Mutating an antibody against an excisionase-family DNA binding domain

The surface this antibody covers has two parts: an N-terminal loop with the helix that follows it, and a hairpin with an arginine in its turn. Both belong to the target, an excisionase-family DNA binding domain from Bacillota. All structures and outcomes here are computed, so each effect on binding is a judgment about a modelled interface and has not been measured.

Target sequence: MDDEILTVAQAAAYLKVSDKTVLKWIKNDKLVASLVGRIYRIKLSDINDYLAANSNGKKGVKSK

Starting antibody Fv: VH: QVQLVQSGAEVKKPGASVKVSCKASGYNFIYHSIHWVRQAPGQGLEWMGYIFPLVSYAKYNEKFKGKATMTSDTSASTAYMELSSLRSDDTAVYYCARALNQPHLYFGYWGQGTTVTVSS VL: DIVMTQSPSTLSASVGDRVTITCKASQSIESHLAWYQQKPGKAPKLLISDASSLQSGVPSRFSGSGSGTEFTLTISSLQPDDFATYFCQQYFVERLTFGQGTKLEIK

The predicted pose of the binder on its target:
């Protein structure tokens, strides 16, 4: 779903990591995001692409 | 043809609670937050928070923490807002709304509003 | 919080008049401002996004301008259908805030 947009908090909940971790990935250019005003906006497809690129053979983040 | 249809008007006594529903159609429900906005009689609009159904994540305007609880039922494509410990100053019209264009938080889609009246 | 202050609170004007409603933000919001029209008993209707971008289906007599802290909504030739209350809204930060509203009354 290329049009689905998450905030840092929503992405953190999706990924089951902290907001700080998501921000670290964005600021280190590991996770693609856009800044709209003071709000980072992250495409769900970019989250899933990041997970796929760093995967041990699984897609998604819902379970470990 | 996005539609948001809210539950009907409610009249409550102080101390009671109310649960307002917002049934969504015309889009994939889980990928879009539903925001709640209130309007007291003769007053402006006040953003209360949202529910993001994909992960059941709610974010609240600090003013409404402890007053409002925002949830969703993905099988029913319905968002809910429950108001607890109602007081007369909770009397308002409550709207659900969805952003028109996702990276920007301005609302192109609105429910018809639910009037909640709290009187003794 | 970013406080959005509208002026005037109430405006009376005649059909055909040019009217201007202002909205002031307590800090810069760049161009992240929307305008809504609300008629009695109805939900708000989005008119303008990004300070000046007119929404599809909104009459061209409506226009918006401004950036930073000061914004205007202009109706170039007032029509009977324009009787309503108008609100500005910032979306620069996630804690969204609205102006208190301007009631436009047609003589």
């Amino acid at each position: 779903m290329d049009d689905e947009i998450l905030t840092v908090a929503q992405a953190a909940a999706y990924l089951k990591v902290s907001d700080k971790t998501v921000l670290k990935w964005i600021k280190n250019d590991k996770l693609v995001a856009s800044l709209v005003g003071r709000i980072y906006r992250i495409k769900l497809s970019d989250i899933n692409d990041y997970l796929a690129a760093n995967s041990n053979g699984k897609k998604g983040v819902k379970s470990k | 043809q996005v539609q948001l249809v809210q539950s009907g008007a409610e009249v409550k006594k102080p101390g009671a609670s109310v649960k307002v529903s917002c049934k969504a159609s015309g889009y994939n429900f889980i990928y879009h937050s539903i925001h709640w906005v209130r309007q007291a009689p003769g007053q402006g609009l006040e953003w209360m928070g949202y529910i993001f159904p994909l992960v059941s994540y709610a974010k609240y305007n600090e003013k409404f923490k402890g007053k409002a609880t925002m949830t969703s039922d993905t099988s029913a494509s319905t968002a809910y807002m429950e108001l607890s410990s109602l007081r007369s100053d909770d009397t308002a019209v409550y709207y659900c709304a969805r952003a028109l264009n996702q990276p920007h938080l301005y609302f192109g889609y609105w429910g018809q509003g639910t009037t909640v009246t709290v009187s003794s | 919080d970013i406080v959005m202050t509208q002026s005037p609170s109430t405006l009376s004007a005649s059909v055909g008049d040019r009217v201007t409603i202002t909205c002031k933000a307590s800090q810069s919001i760049e161009s992240h401002l929307a305008w809504y029209q609300q008629k009695p008993g109805k939900a708000p209707k989005l008119l303008i996004s990004d300070a000046s971008s007119l929404q599809s289906g909104v009459p061209s007599r409506f226009s918006g301008s401004g950036s930073g802290t000061e914004f205007t909504l202009t109706i170039s030739s007032l029509q009977p259908d324009d009787f309503a209350t108008y609100f500005c809204q910032q979306y620069f930060v996630e804690r969204l805030t609205f102006g208190q509203g301007t009631k436009l009354e047609i003589k």

Numbering runs sequentially along each chain, not by an antibody scheme. Binder residues are marked VH or VL, and each round is compared with the incumbent, the best design so far.

Round 1 changes VH valine 55 to isoleucine. The valine, in CDR-H2, rests against Ala13 and Tyr14 of the target helix. What consequence does this have for binding?

Result: Predicted binding becomes weaker. The variant has no reliable pose, but the site may be too snug for an extra carbon.

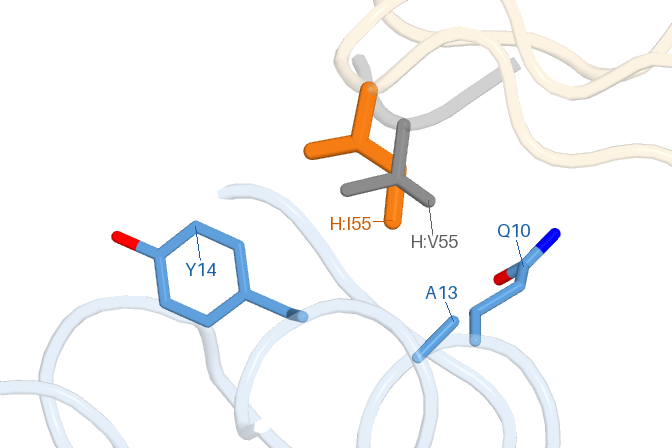
VH valine 55 to isoleucine, with the old side chain in gray, the new one in orange, and target Gln10, Ala13 and Tyr14 in blue. Throughout, dashed lines are the polar contacts of just the one model drawn; the text counts only contacts that most of the models share.

Round 2 pairs VH valine 55 to methionine, at that same helix contact, with VL glutamate 94 to tryptophan. The glutamate, in CDR-L3, grazes target Thr7 and Ile39. Does the pair damage the interface?

Result: Yes, binding is predicted to suffer. Neither new side chain can be placed with confidence. Both add bulk, so crowding is plausible, but their effects cannot be separated.

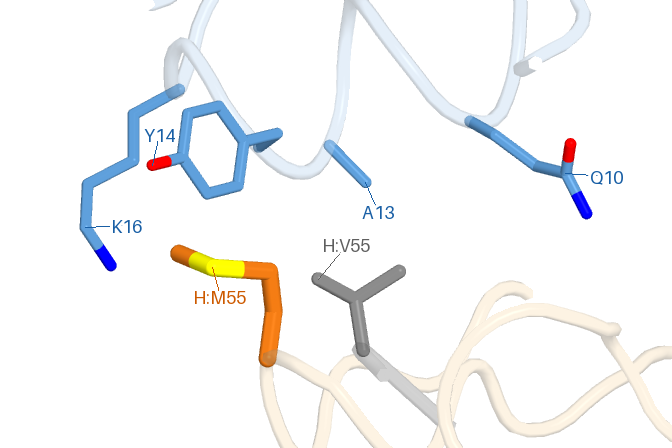
VH valine 55 to methionine, near target Gln10, Ala13, Tyr14 and Lys16.

Round 3 changes VH phenylalanine 52 to threonine. This CDR-H2 ring lies against target Leu6 and Gln10. Does the mutation leave affinity intact?

Result: No, computed affinity drops. The new pose is uncertain, though a small polar threonine probably cannot cover the same surface as the ring.

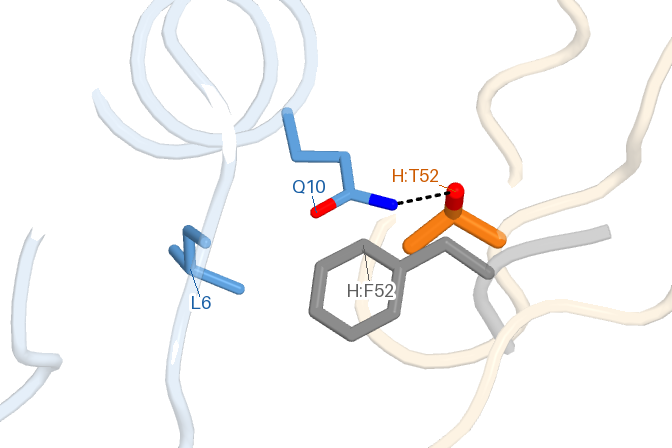
VH phenylalanine 52 to threonine, beside target Leu6 and Gln10.

Round 4 makes two CDR-H1 mutations, VH tyrosine 31 to phenylalanine and VH serine 33 to threonine. The tyrosine leans on target Glu4, and the serine hydrogen-bonds to target Gln10. Is this a gain or a loss?

Result: Seemingly a loss in predicted binding. No dependable pose shows whether the missing hydroxyl, the added methyl or both are responsible.

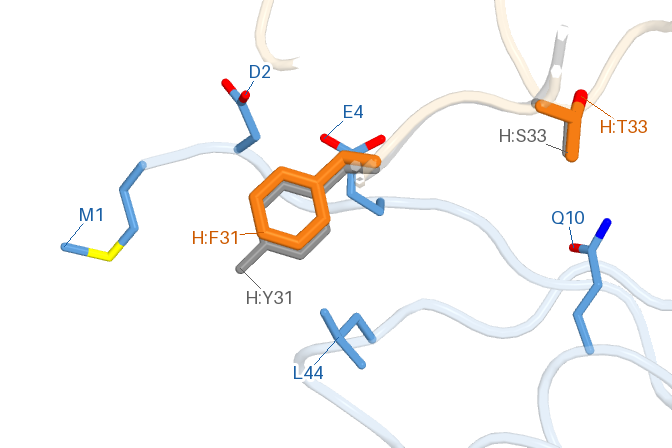
VH tyrosine 31 to phenylalanine and VH serine 33 to threonine, with target residues including Glu4, Gln10 and Leu44.

Round 5 changes VL glutamate 94 to threonine, at the light contact with target Thr7 and Ile39. What does this do to binding?

Result: Binding is expected to weaken. With the variant's placement unresolved, the contacts do not explain why. The glutamate's charge or reach may matter.

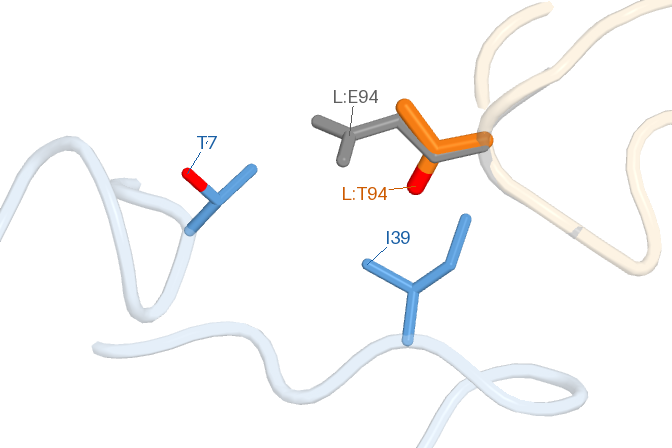
VL glutamate 94 to threonine, laid onto the incumbent's pose beside target Thr7 and Ile39.

Round 6 changes VH glutamine 102 to arginine in CDR-H3. The glutamine sits against target Ile5 and hydrogen-bonds to its backbone. Does the swap harm the interface?

Result: Yes, modelled binding suffers. No trustworthy pose emerges. Arginine is longer, charged and unable to accept a hydrogen bond, so it may fit that backbone poorly.

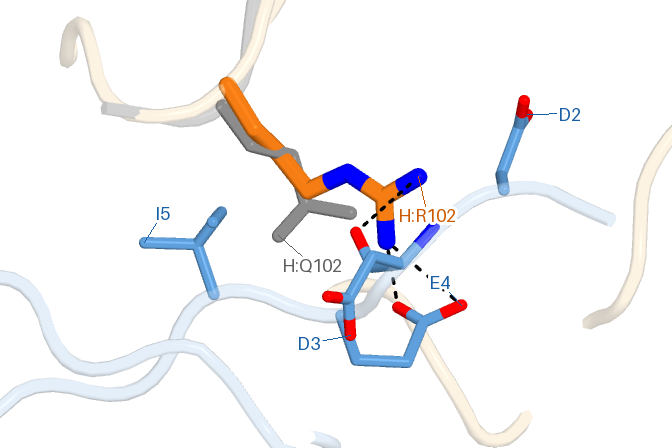
VH glutamine 102 to arginine, near target Asp2, Asp3, Glu4 and Ile5.

Round 7 changes VL phenylalanine 92 to leucine. This CDR-L3 residue covers target Gly37 and Arg38 and forms a backbone-to-backbone hydrogen bond with the latter. Is affinity preserved?

Result: Yes, predicted affinity is about the same. Leucine keeps the packing and the hydrogen bond, suggesting that the ring is dispensable. The starting design remains the incumbent.

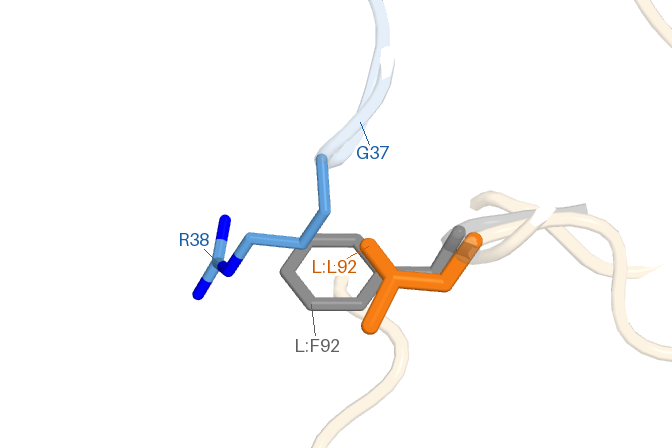
VL phenylalanine 92 to leucine, beside target Gly37 and Arg38.

Round 8 combines VH tyrosine 57 to leucine with VL valine 93 to aspartate. The tyrosine lies on Ala9 and Ala13 of the target helix, while the valine touches target Arg38. Does binding gain or lose?

Result: Seemingly a gain in predicted binding, and both mutations are carried forward. VH Leu57 keeps both alanine contacts and adds target Gln10, while VH Lys59 now reaches target Ala9. VL Asp93 stays against target Arg38 and forms a salt bridge with it. Closer helix packing, charge pairing or both could be responsible.

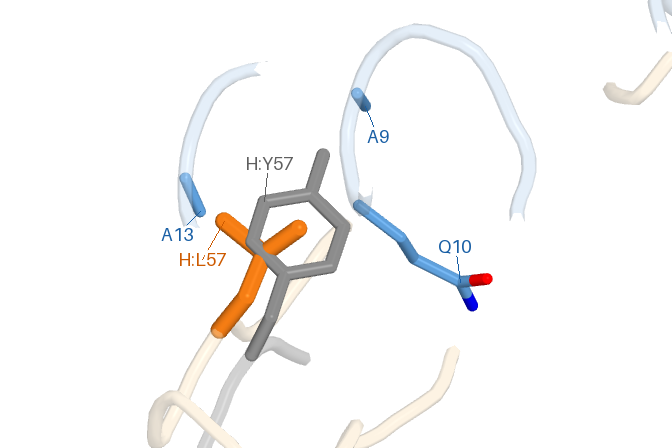
VH tyrosine 57 to leucine, beside target Ala9, Gln10 and Ala13.

Round 9 changes VH phenylalanine 52 to glutamine, replacing the ring on target Leu6 and Gln10 with an amide. What follows for binding?

Result: Computed binding becomes weaker. The glutamine touches target Gln10 but misses Leu6. VH Val55 picks up target Gln10, yet VH Tyr31, Leu54 and Leu57 lose target Leu44, Tyr14 and Ala13, respectively. The ring may help seat the surrounding loops.

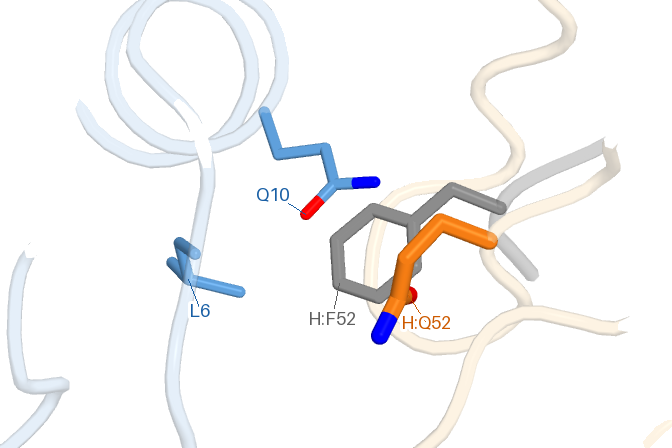
VH phenylalanine 52 to glutamine, beside target Leu6 and Gln10.

Round 10 changes VH phenylalanine 52 to leucine, offering target Leu6 and Gln10 a different hydrophobic partner. Does this damage the interface?

Result: Yes, binding is expected to suffer. Leucine also keeps target Gln10 and loses Leu6. Together with the threonine and glutamine variants, this suggests that spanning both takes a broad ring.

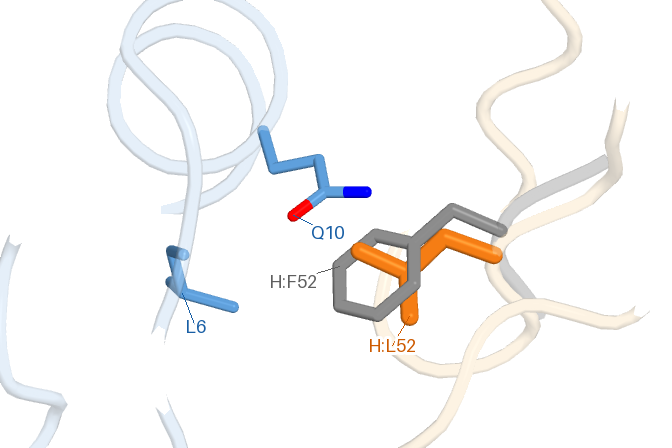
VH phenylalanine 52 to leucine, beside target Leu6 and Gln10.

Round 11 joins VH tyrosine 50 to leucine with VL aspartate 93 to glutamine. The CDR-H2 tyrosine brushes target Thr7, Ala9 and Gln10, and the aspartate holds the salt bridge to target Arg38. Does affinity stay intact?

Result: No, predicted affinity drops sharply. There is no convincing pose to inspect. Neutral glutamine cannot form a salt bridge, but this round cannot divide the loss between the mutations.

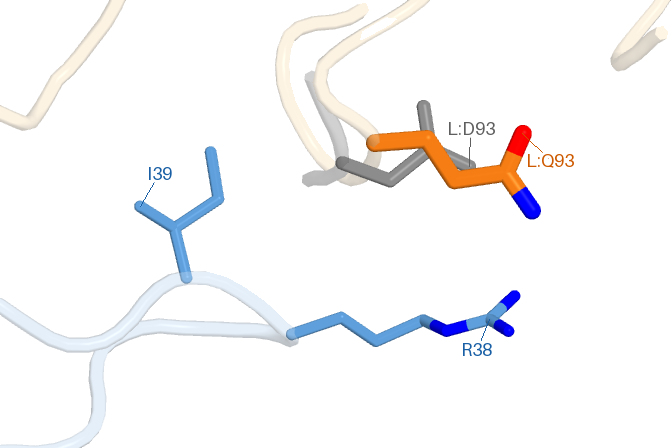
VL aspartate 93 to glutamine, near target Arg38 and Ile39.

Round 12 changes VL histidine 32 to leucine in CDR-L1. The histidine contacts target Val36 and Gly37 and hydrogen-bonds to the glycine's backbone. Is the variant a gain or a loss?

Result: Seemingly a gain in modelled binding, making it the incumbent. Leucine retains only the contact with target Val36. A nonpolar partner for that valine may be worth more than a hydrogen bond that competes with water.

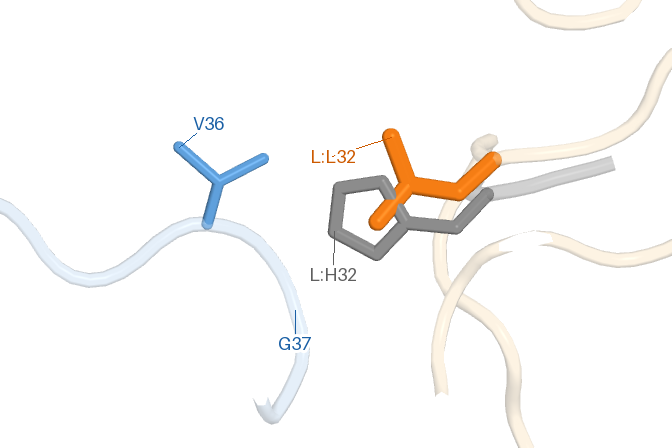
VL histidine 32 to leucine, beside target Val36 and Gly37.

Round 13 changes VL aspartate 93 to arginine, at the position paired with target Arg38. How does binding respond?

Result: Predicted binding becomes weaker. The new arginine still touches target Arg38, bringing like charges close together. Repulsion and the lost salt bridge probably outweigh a contact gained between VH His104 and target Val36.

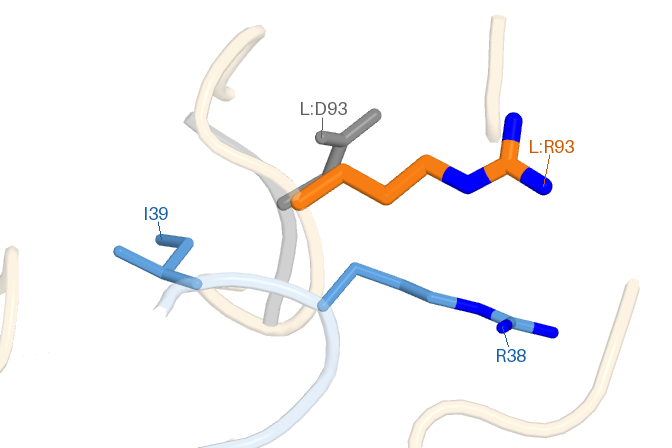
VL aspartate 93 to arginine, near target Arg38 and Ile39.

Round 14 tries VH tyrosine 50 to leucine alone. In the incumbent, the tyrosine only skims target Thr7 and Gln10. Does the mutation hurt the interface?

Result: Yes, computed binding suffers badly. Leucine makes no consistent target contact. The tyrosine's faint contacts do not explain so large a loss, though its ring may brace neighbouring binder residues. This mutation could also account for much of the drop in round 11.

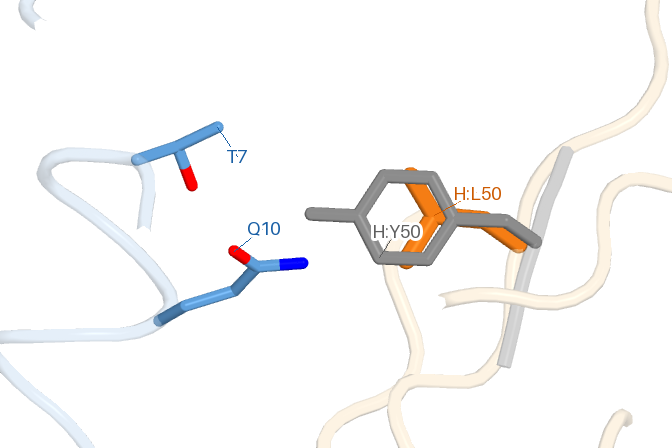
VH tyrosine 50 to leucine, near target Thr7 and Gln10.

Round 15 changes VH histidine 32 to arginine. This CDR-H1 histidine has no lasting contact with the target. Is affinity left as it was?

Result: No, predicted affinity actually increases, and the mutation is kept. Arginine just reaches target Glu4, and VH Gln102 regains packing against target Ile5. Attraction to the acidic N-terminal loop is a plausible reason, although no salt bridge appears.

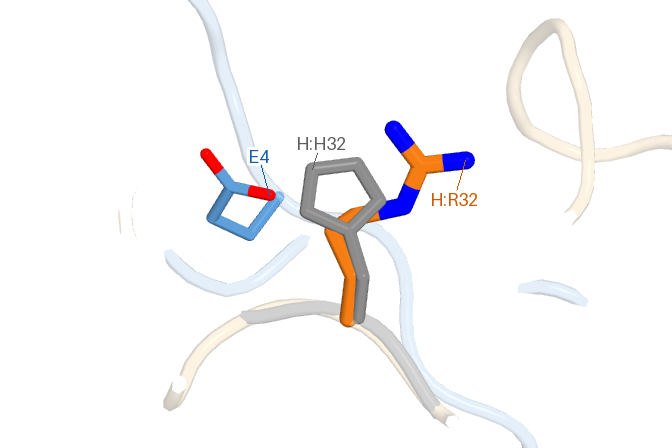
VH histidine 32 to arginine, near target Glu4.

The best design overall carries VH histidine 32 to arginine, VH tyrosine 57 to leucine, VL histidine 32 to leucine and VL valine 93 to aspartate. Its predicted binding is far better than the starting design's, and its interface is modelled with confidence.

Final sequence: VH: QVQLVQSGAEVKKPGASVKVSCKASGYNFIYRSIHWVRQAPGQGLEWMGYIFPLVSLAKYNEKFKGKATMTSDTSASTAYMELSSLRSDDTAVYYCARALNQPHLYFGYWGQGTTVTVSS VL: DIVMTQSPSTLSASVGDRVTITCKASQSIESLLAWYQQKPGKAPKLLISDASSLQSGVPSRFSGSGSGTEFTLTISSLQPDDFATYFCQQYFDERLTFGQGTKLEIK

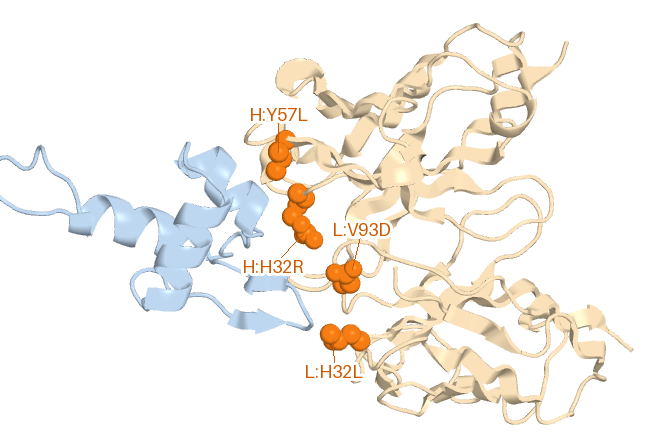
The whole final complex, with the target in pale blue, the binder in pale orange and side chains that differ from the start as orange spheres.

So what does this target want? Along its helix, the predictions favor aromatic rings at VH 50 and 52 and a compact valine at VH 55. In the final model, VH Tyr50 and Ser33 both hydrogen-bond to target Gln10, with VH Phe52 and Leu57 packed around it. At the target's N-terminal loop, they favor glutamine at VH 102 against the Ile5 backbone and arginine at VH 32 near Glu4, where VH Tyr31 also rests.

At the target's hairpin, the predictions favor leucine at VL 32 against Val36, either phenylalanine or leucine at VL 92, and glutamate at VL 94 beside Ile39. Aspartate at VL 93 complements target Arg38, although its gain is seen only together with VH Leu57. They disfavor a positive charge facing that arginine, extra bulk at VH 55, smaller side chains at VH 52 and, most strongly, trading VH Tyr50 for leucine.